Nanobody design against a Leptospiraceae cytochrome c domain protein

This site asks a binder to cover nonpolar surface while satisfying the charges around it. The target, a cytochrome c domain-containing protein from Leptospiraceae, presents a helical stretch where Leu33, Ala34, Ala35 and Phe38 lie near charged Arg27 and Glu30. Beside it, a loop carries Arg91, Phe93, His96 and Leu97.

Target sequence: MKYLLAMPFVLLLSCTSAQVKTKDDARAAEIWLAACSFCHGVDGKPPAEWADKGMRKFGTFGMKMGFFFGGDKMRAGIARTIAEGKGTEMRPFKGHLTDAEIAALVRHIESL

Starting nanobody: EVQLVESGGGLVQAGGSLRLSCVASGIGADLNFVAWYRQPPGNERDWVATILDDRTLYADSVKGRFTVSRDNAKNTLYLQMNSLEPEDTATYYCWDIDRNIWGQGTLVTVSS

Modelled complex:
Amino acid sequence: MKYLLAMPFVLLLSCTSAQVKTKDDARAAEIWLAACSFCHGVDGKPPAEWADKGMRKFGTFGMKMGFFFGGDKMRAGIARTIAEGKGTEMRPFKGHLTDAEIAALVRHIESL
Amino acid sequence: EVQLVESGGGLVQAGGSLRLSCVASGIGADLNFVAWYRQPPGNERDWVATILDDRTLYADSVKGRFTVSRDNAKNTLYLQMNSLEPEDTATYYCWDIDRNIWGQGTLVTVSS
């Protein structure tokens, strides 16, 4: 079944994608640690406090399917959430991060 | 244009305390989105703590021992480091994330 091949293929794609890093991608990894990981987890798996509040895990099969089927619509939705915030817990980052930095954070999330 | 200058590093014995300062200067300088990072000898930079507007965030390794604070009148970011351990030995950097500007670093050495 392609699922087993997809797991090795996904790892190969992740390795290939990691070979091409922009300046914004390196900065996004640092921003992720400094501003995002407290709630979302370094690896996209929220700490218990935030998981108990319903914070979504990243890097799940469901999210990978969301990126596969949603493509740029999903990426734009995540970028908008980063820029504008969500609810009272996810603050907006427009005014602090550029569009290029936000796009790089979306790529970081996709790579988790 | 905007510059960050760290100070307060030095040699301290395990169990001791230090307070680091990061002074921001230049037109447009502020401390609304800033972080402390550290680089242990021979290793990559690790995130330590972040101020984002009214929120403070800490890496697990320093929670309860380190406190970040800000004095906006002096454009100064502080890192109070208590209960220091040899593993805290590193060059400590402040990073203005909004402006993507790093300070030069200040060396902290914790001896046993």

Residues are numbered sequentially along each chain, not by an antibody scheme. Every structure and binding outcome here comes from prediction, not measurement. Each trial makes one mutation in the baseline, the best nanobody so far.

Trial 1. With glycine in place of Asp53 in CDR2, predicted affinity decreases. The aspartate forms a salt bridge with target Arg91 and a hydrogen bond to target His96. Glycine has no side chain to supply either and may also loosen the loop. The variant has no reliable pose, and Asp53 stays.

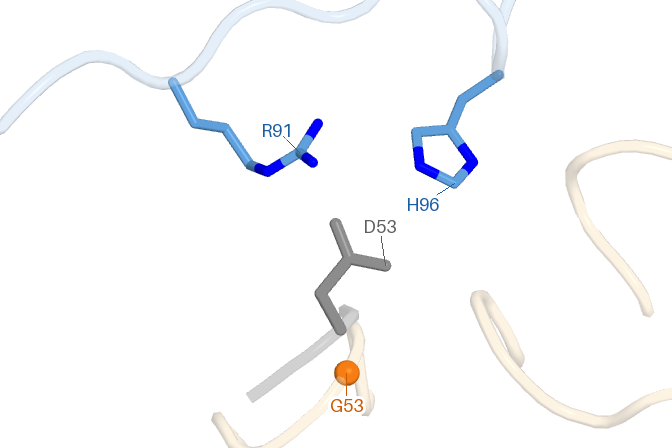
Glycine in place of Asp53, overlaid on the earlier pose near Arg91 and His96, with the old side chain gray, the new residue orange and target residues blue. Here and below, any dashes link polar atoms that lie close in one sampled model; a bond that most other predictions lack is treated as absent in the text.

Trial 2. Histidine in place of Asn32 in CDR1 is computed to be unfavorable. The asparagine only grazes target His96, and the variant cannot be placed with confidence. So marginal a contact does not explain the loss. Asn32 is retained.

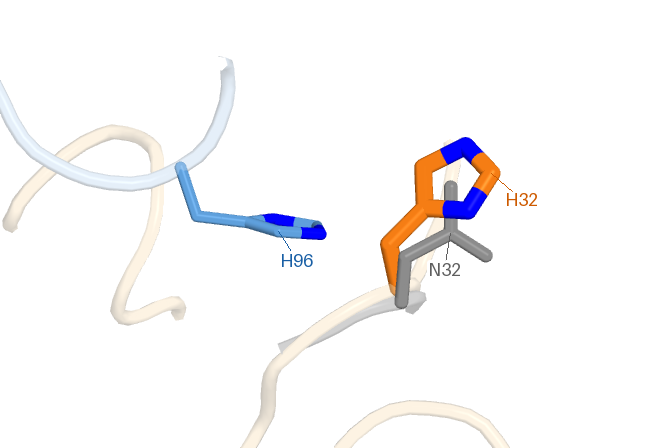
Histidine in place of Asn32, overlaid on the earlier pose beside target His96.

Trial 3. Threonine in place of the binder's Ala35, in CDR1, gives lower predicted affinity. The alanine has no consistent contact with the target, and the variant's pose is uncertain. A branched side chain might disturb the nanobody's own packing, but the contacts offer no explanation. Alanine remains.

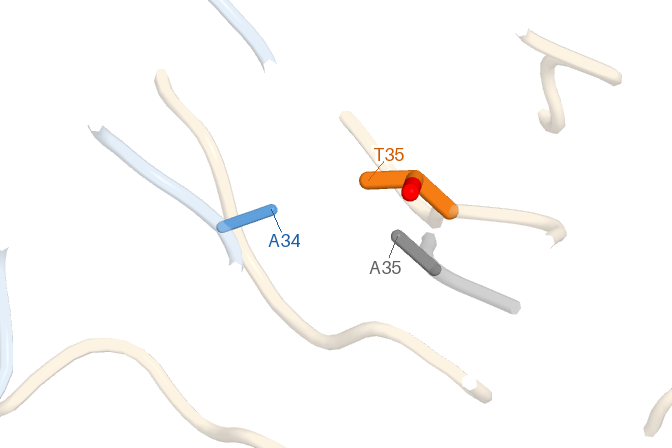
Threonine in place of binder Ala35, with target Ala34.

Trial 4. Predicted affinity decreases with glutamate in place of Asp98 in CDR3. The aspartate rests against target His96 and hydrogen bonds to it, whereas the variant finds no dependable pose. Since the charge is unchanged, the extra methylene probably misplaces the carboxylate. The baseline keeps Asp98.

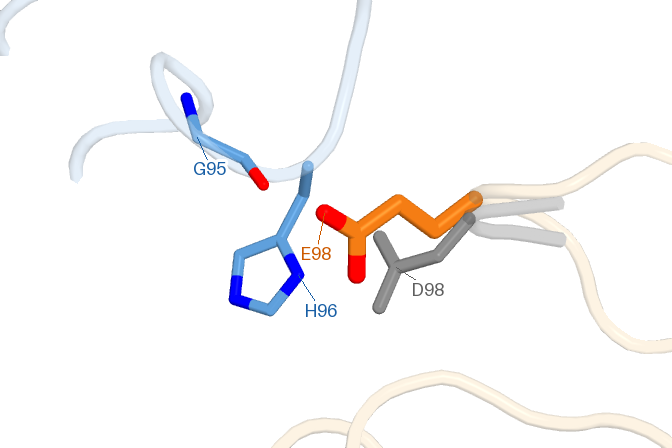
Glutamate in place of Asp98, overlaid on the earlier pose near target Gly95 and His96.

Trial 5. With serine in place of Trp95 in CDR3, predicted affinity increases. The tryptophan lies against target Glu30, while serine makes no lasting target contact. The pose shifts, however, and framework residues Tyr37 and Trp102 now pack against Glu30. The bulky indole may have been holding the framework away from the helix. Ser95 enters the baseline.

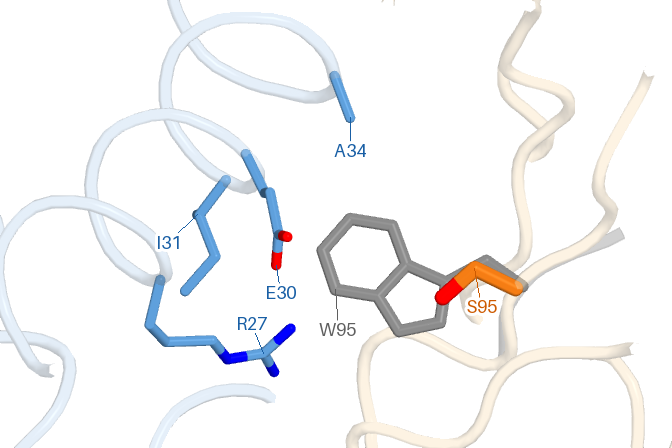
Serine in place of Trp95, with target Arg27, Glu30, Ile31 and Ala34.

Trial 6. Phenylalanine in place of Leu57 in CDR2 is computed to be strongly unfavorable. Leucine packs against target Phe38, and an aromatic partner might seem a natural fit, but the variant has no trustworthy pose. The benzene ring may be too large for this space. Leu57 stays.

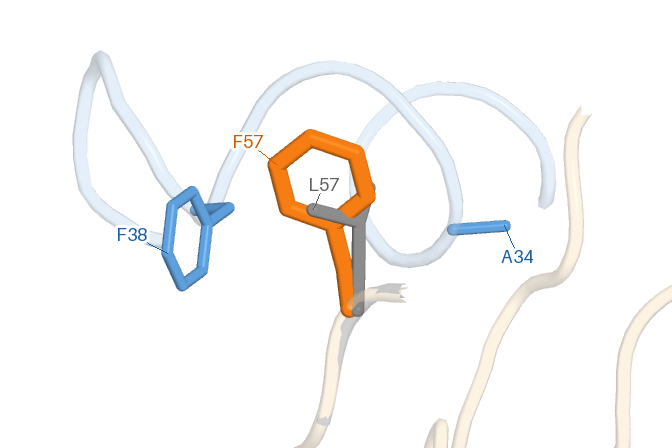
Phenylalanine in place of Leu57, overlaid on the earlier pose near target Ala34 and Phe38.

Trial 7. For histidine in place of Leu57, predicted affinity is higher. Histidine keeps the contact with target Phe38, and the binder's Trp47 now reaches that residue too. A flat ring that is smaller and more polar than phenylalanine's may suit this edge of the interface. His57 is carried forward alongside Ser95.

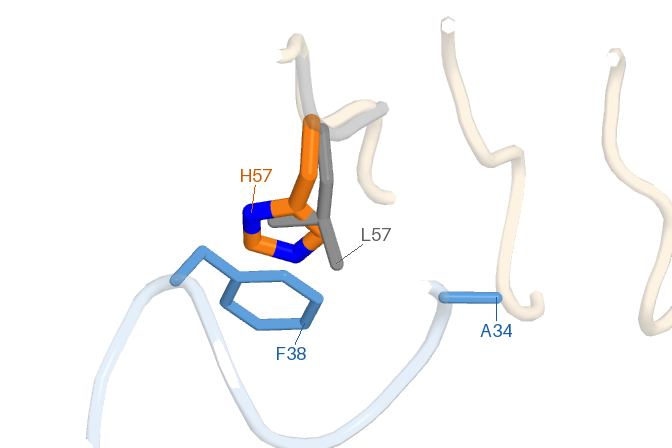
Histidine in place of Leu57, with target Ala34 and Phe38.

Trial 8. Tyrosine in place of Ile97 in CDR3 brings a large decrease in predicted affinity. Ile97 hydrogen bonds to target Arg27 through the backbone, and the variant's placement is unresolved. Tyrosine could in principle keep a backbone bond, so its bulk is the likelier problem. Ile97 is kept.

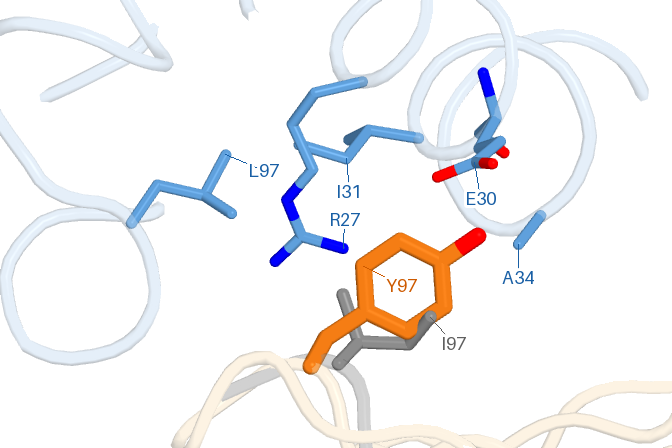
Tyrosine in place of Ile97, overlaid on the earlier pose near target Arg27, Glu30, Ile31, Ala34 and Leu97.

Trial 9. With tryptophan in place of Ile97, predicted affinity is much lower. The indole meets target His96 and Leu97, but the pose moves and the backbone bond to Arg27 disappears. Binder Phe33, Trp47 and Leu52 lose their packing with target His96, Phe38 and Phe93, respectively. The large ring apparently gains its contacts by displacing the rest of the interface, so isoleucine stays.

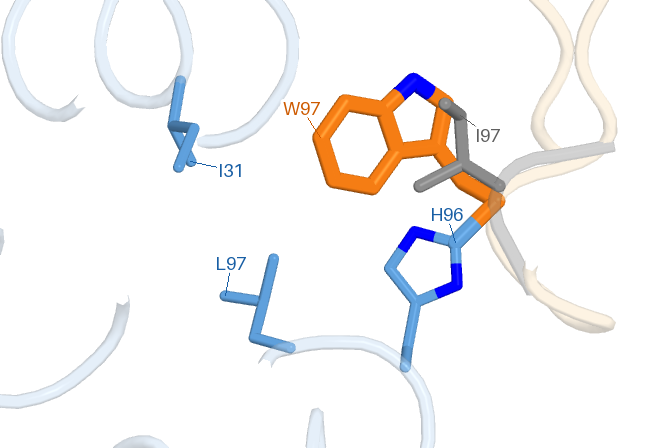
Tryptophan in place of Ile97, with the old binder overlaid on the new pose near target Ile31, His96 and Leu97.

Trial 10. Tyrosine in place of Phe33 in CDR1 is computed to be highly unfavorable. Phenylalanine nestles against target Ala35, Phe93 and His96. Tyrosine hydrogen bonds to and packs against Arg91 and His96 but leaves Ala35 and Phe93, and binder Leu52 also loses Phe93. The new polar bonds seem a poor exchange for that nonpolar packing. Phe33 remains.

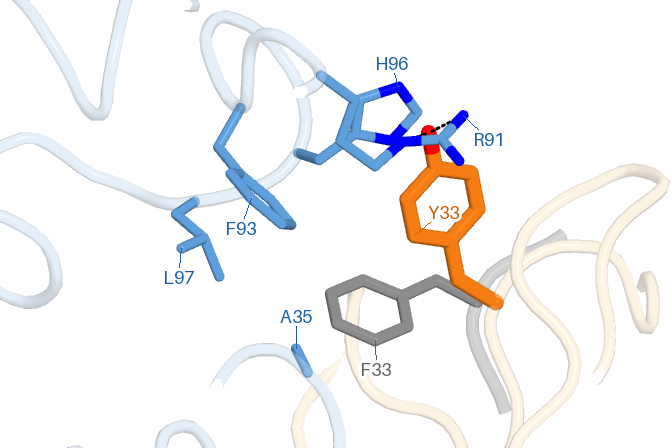
Tyrosine in place of Phe33, with target Ala35, Arg91, Phe93, His96 and Leu97.

Trial 11. Predicted affinity decreases sharply with valine in place of His57. Both residues touch target Phe38, so the contacts alone do not account for the difference. A short, branched side chain may cover the aromatic ring less well than a flat imidazole does. The baseline retains histidine.

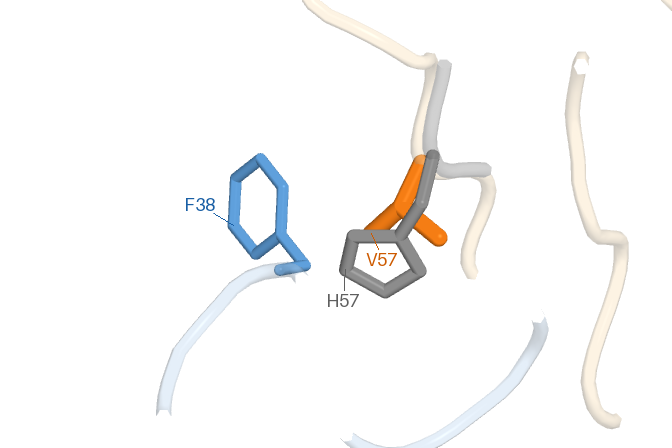
Valine in place of His57, beside target Phe38.

Trial 12. Valine in place of Leu52 in CDR2 gives lower predicted affinity. Leucine spans target Arg91, Phe93 and His96, while valine reaches only Arg91. Binder Thr50 also stops packing against target Ala34. The shorter side chain probably leaves the target's loop underfilled, and Leu52 stays.

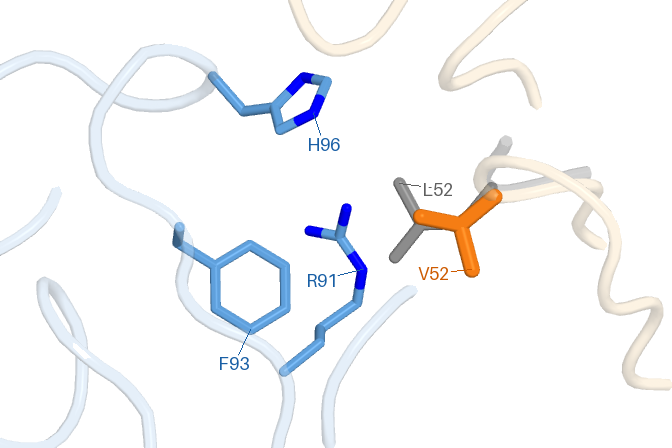
Valine in place of Leu52, with target Arg91, Phe93 and His96.

Trial 13. With tryptophan in place of Asn100 in CDR3, predicted affinity is far lower. The asparagine lies against target Arg27 and hydrogen bonds to it, and the variant does not settle into a credible pose. An indole is a poor substitute for the amide as a hydrogen-bond acceptor and may crowd the helix. Asn100 is kept.

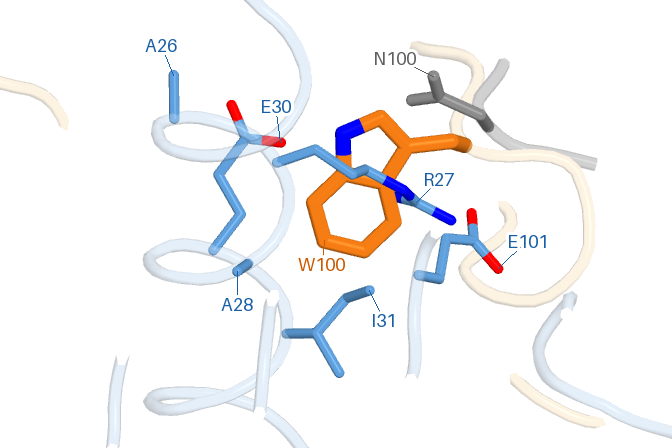
Tryptophan in place of Asn100, overlaid on the earlier pose near target Arg27, Glu30, Ile31 and Glu101.

Trial 14. Glutamate in place of Asn100 is computed to be very unfavorable. Although an acid might be expected to pair with target Arg27, glutamate only packs against it, losing the hydrogen bond. It also sits close to target Glu101, where repulsion probably adds to the cost. The neutral amide remains.

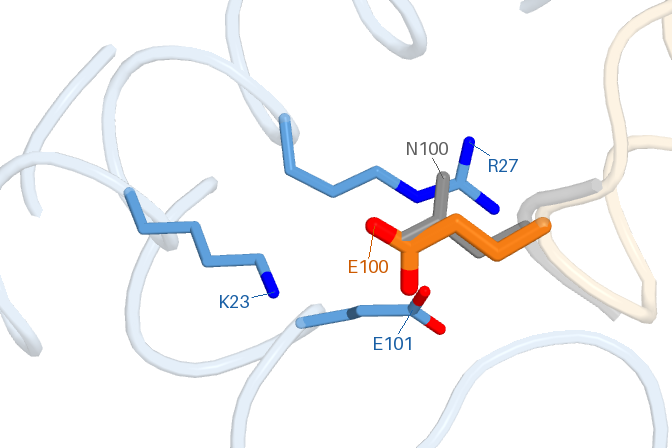
Glutamate in place of Asn100, with target Lys23, Arg27 and Glu101.

Trial 15. For isoleucine in place of His57, predicted affinity decreases substantially. Isoleucine still contacts target Phe38, but binder Trp47 no longer does. Valine fares poorly without that loss, so a shared cause may be branching at the beta carbon or the absence of the imidazole. His57 stays.

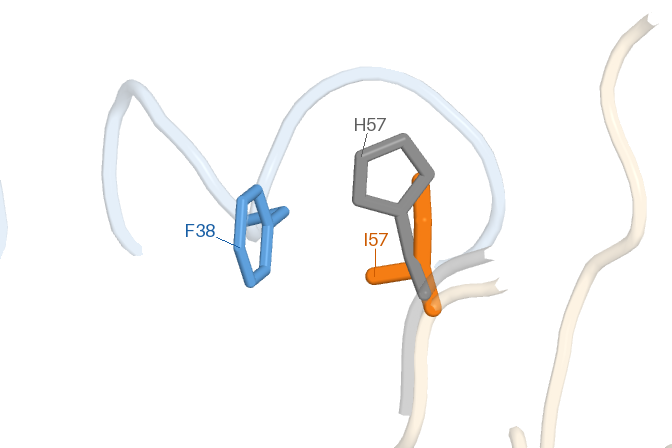
Isoleucine in place of His57, beside target Phe38.

Trial 16. With tryptophan in place of Leu52, predicted affinity increases. Tryptophan keeps leucine's packing against target Arg91, Phe93 and His96 and adds a backbone hydrogen bond with Arg91. Binder Tyr37 gains contact with target Ala34, and binder Arg55 comes against Arg91 despite their like charges. Fuller coverage of the loop plausibly outweighs that repulsion, consistent with the opposite result for valine. Trp52 joins the baseline.

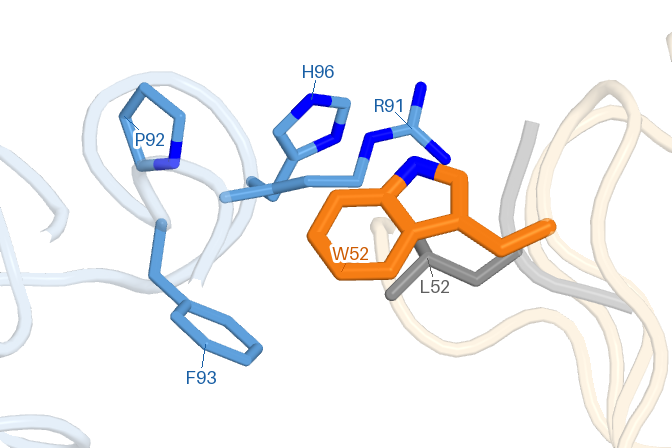
Tryptophan in place of Leu52, with target Arg91, Pro92, Phe93 and His96.

The best design overall combines Trp52, His57 and Ser95. Its predicted affinity is much higher than that of the starting nanobody, and its interface is modelled with confidence.

Final nanobody: EVQLVESGGGLVQAGGSLRLSCVASGIGADLNFVAWYRQPPGNERDWVATIWDDRTHYADSVKGRFTVSRDNAKNTLYLQMNSLEPEDTATYYCSDIDRNIWGQGTLVTVSS

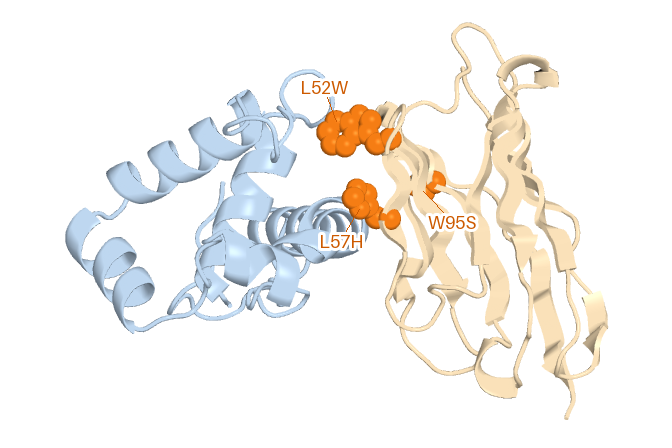
The final complex, with the target pale blue, the binder pale orange and the side chains that differ from the start as orange spheres.

Against the target's loop, the predictions favor broad aromatic packing with well-placed acids beside it. Binder Phe33 and Trp52 cover target Phe93 and His96, while Asp53 pairs with target Arg91 and Asp98 hydrogen bonds to His96. Adding a hydroxyl at binder position 33, shortening 52, removing the acid at 53 or lengthening the one at 98 all lower predicted affinity.

Along the target's helical stretch, the models rely on binder Tyr37, Arg45 and Trp102 around Glu30, Trp47 over Leu33, Ala34 and Phe38, and Thr50 bonded to the backbone of Ala34, though no trial mutates these binder residues. The predictions favor a small residue at binder position 95, which seems to let the framework approach, and histidine at 57 against target Phe38 over phenylalanine or the aliphatic residues tried. Near target Arg27, they favor isoleucine at 97 and a neutral amide at 100. They disfavor large aromatics at either position, an acid at 100 close to target Glu101, and the larger side chains tried at binder positions 32 and 35.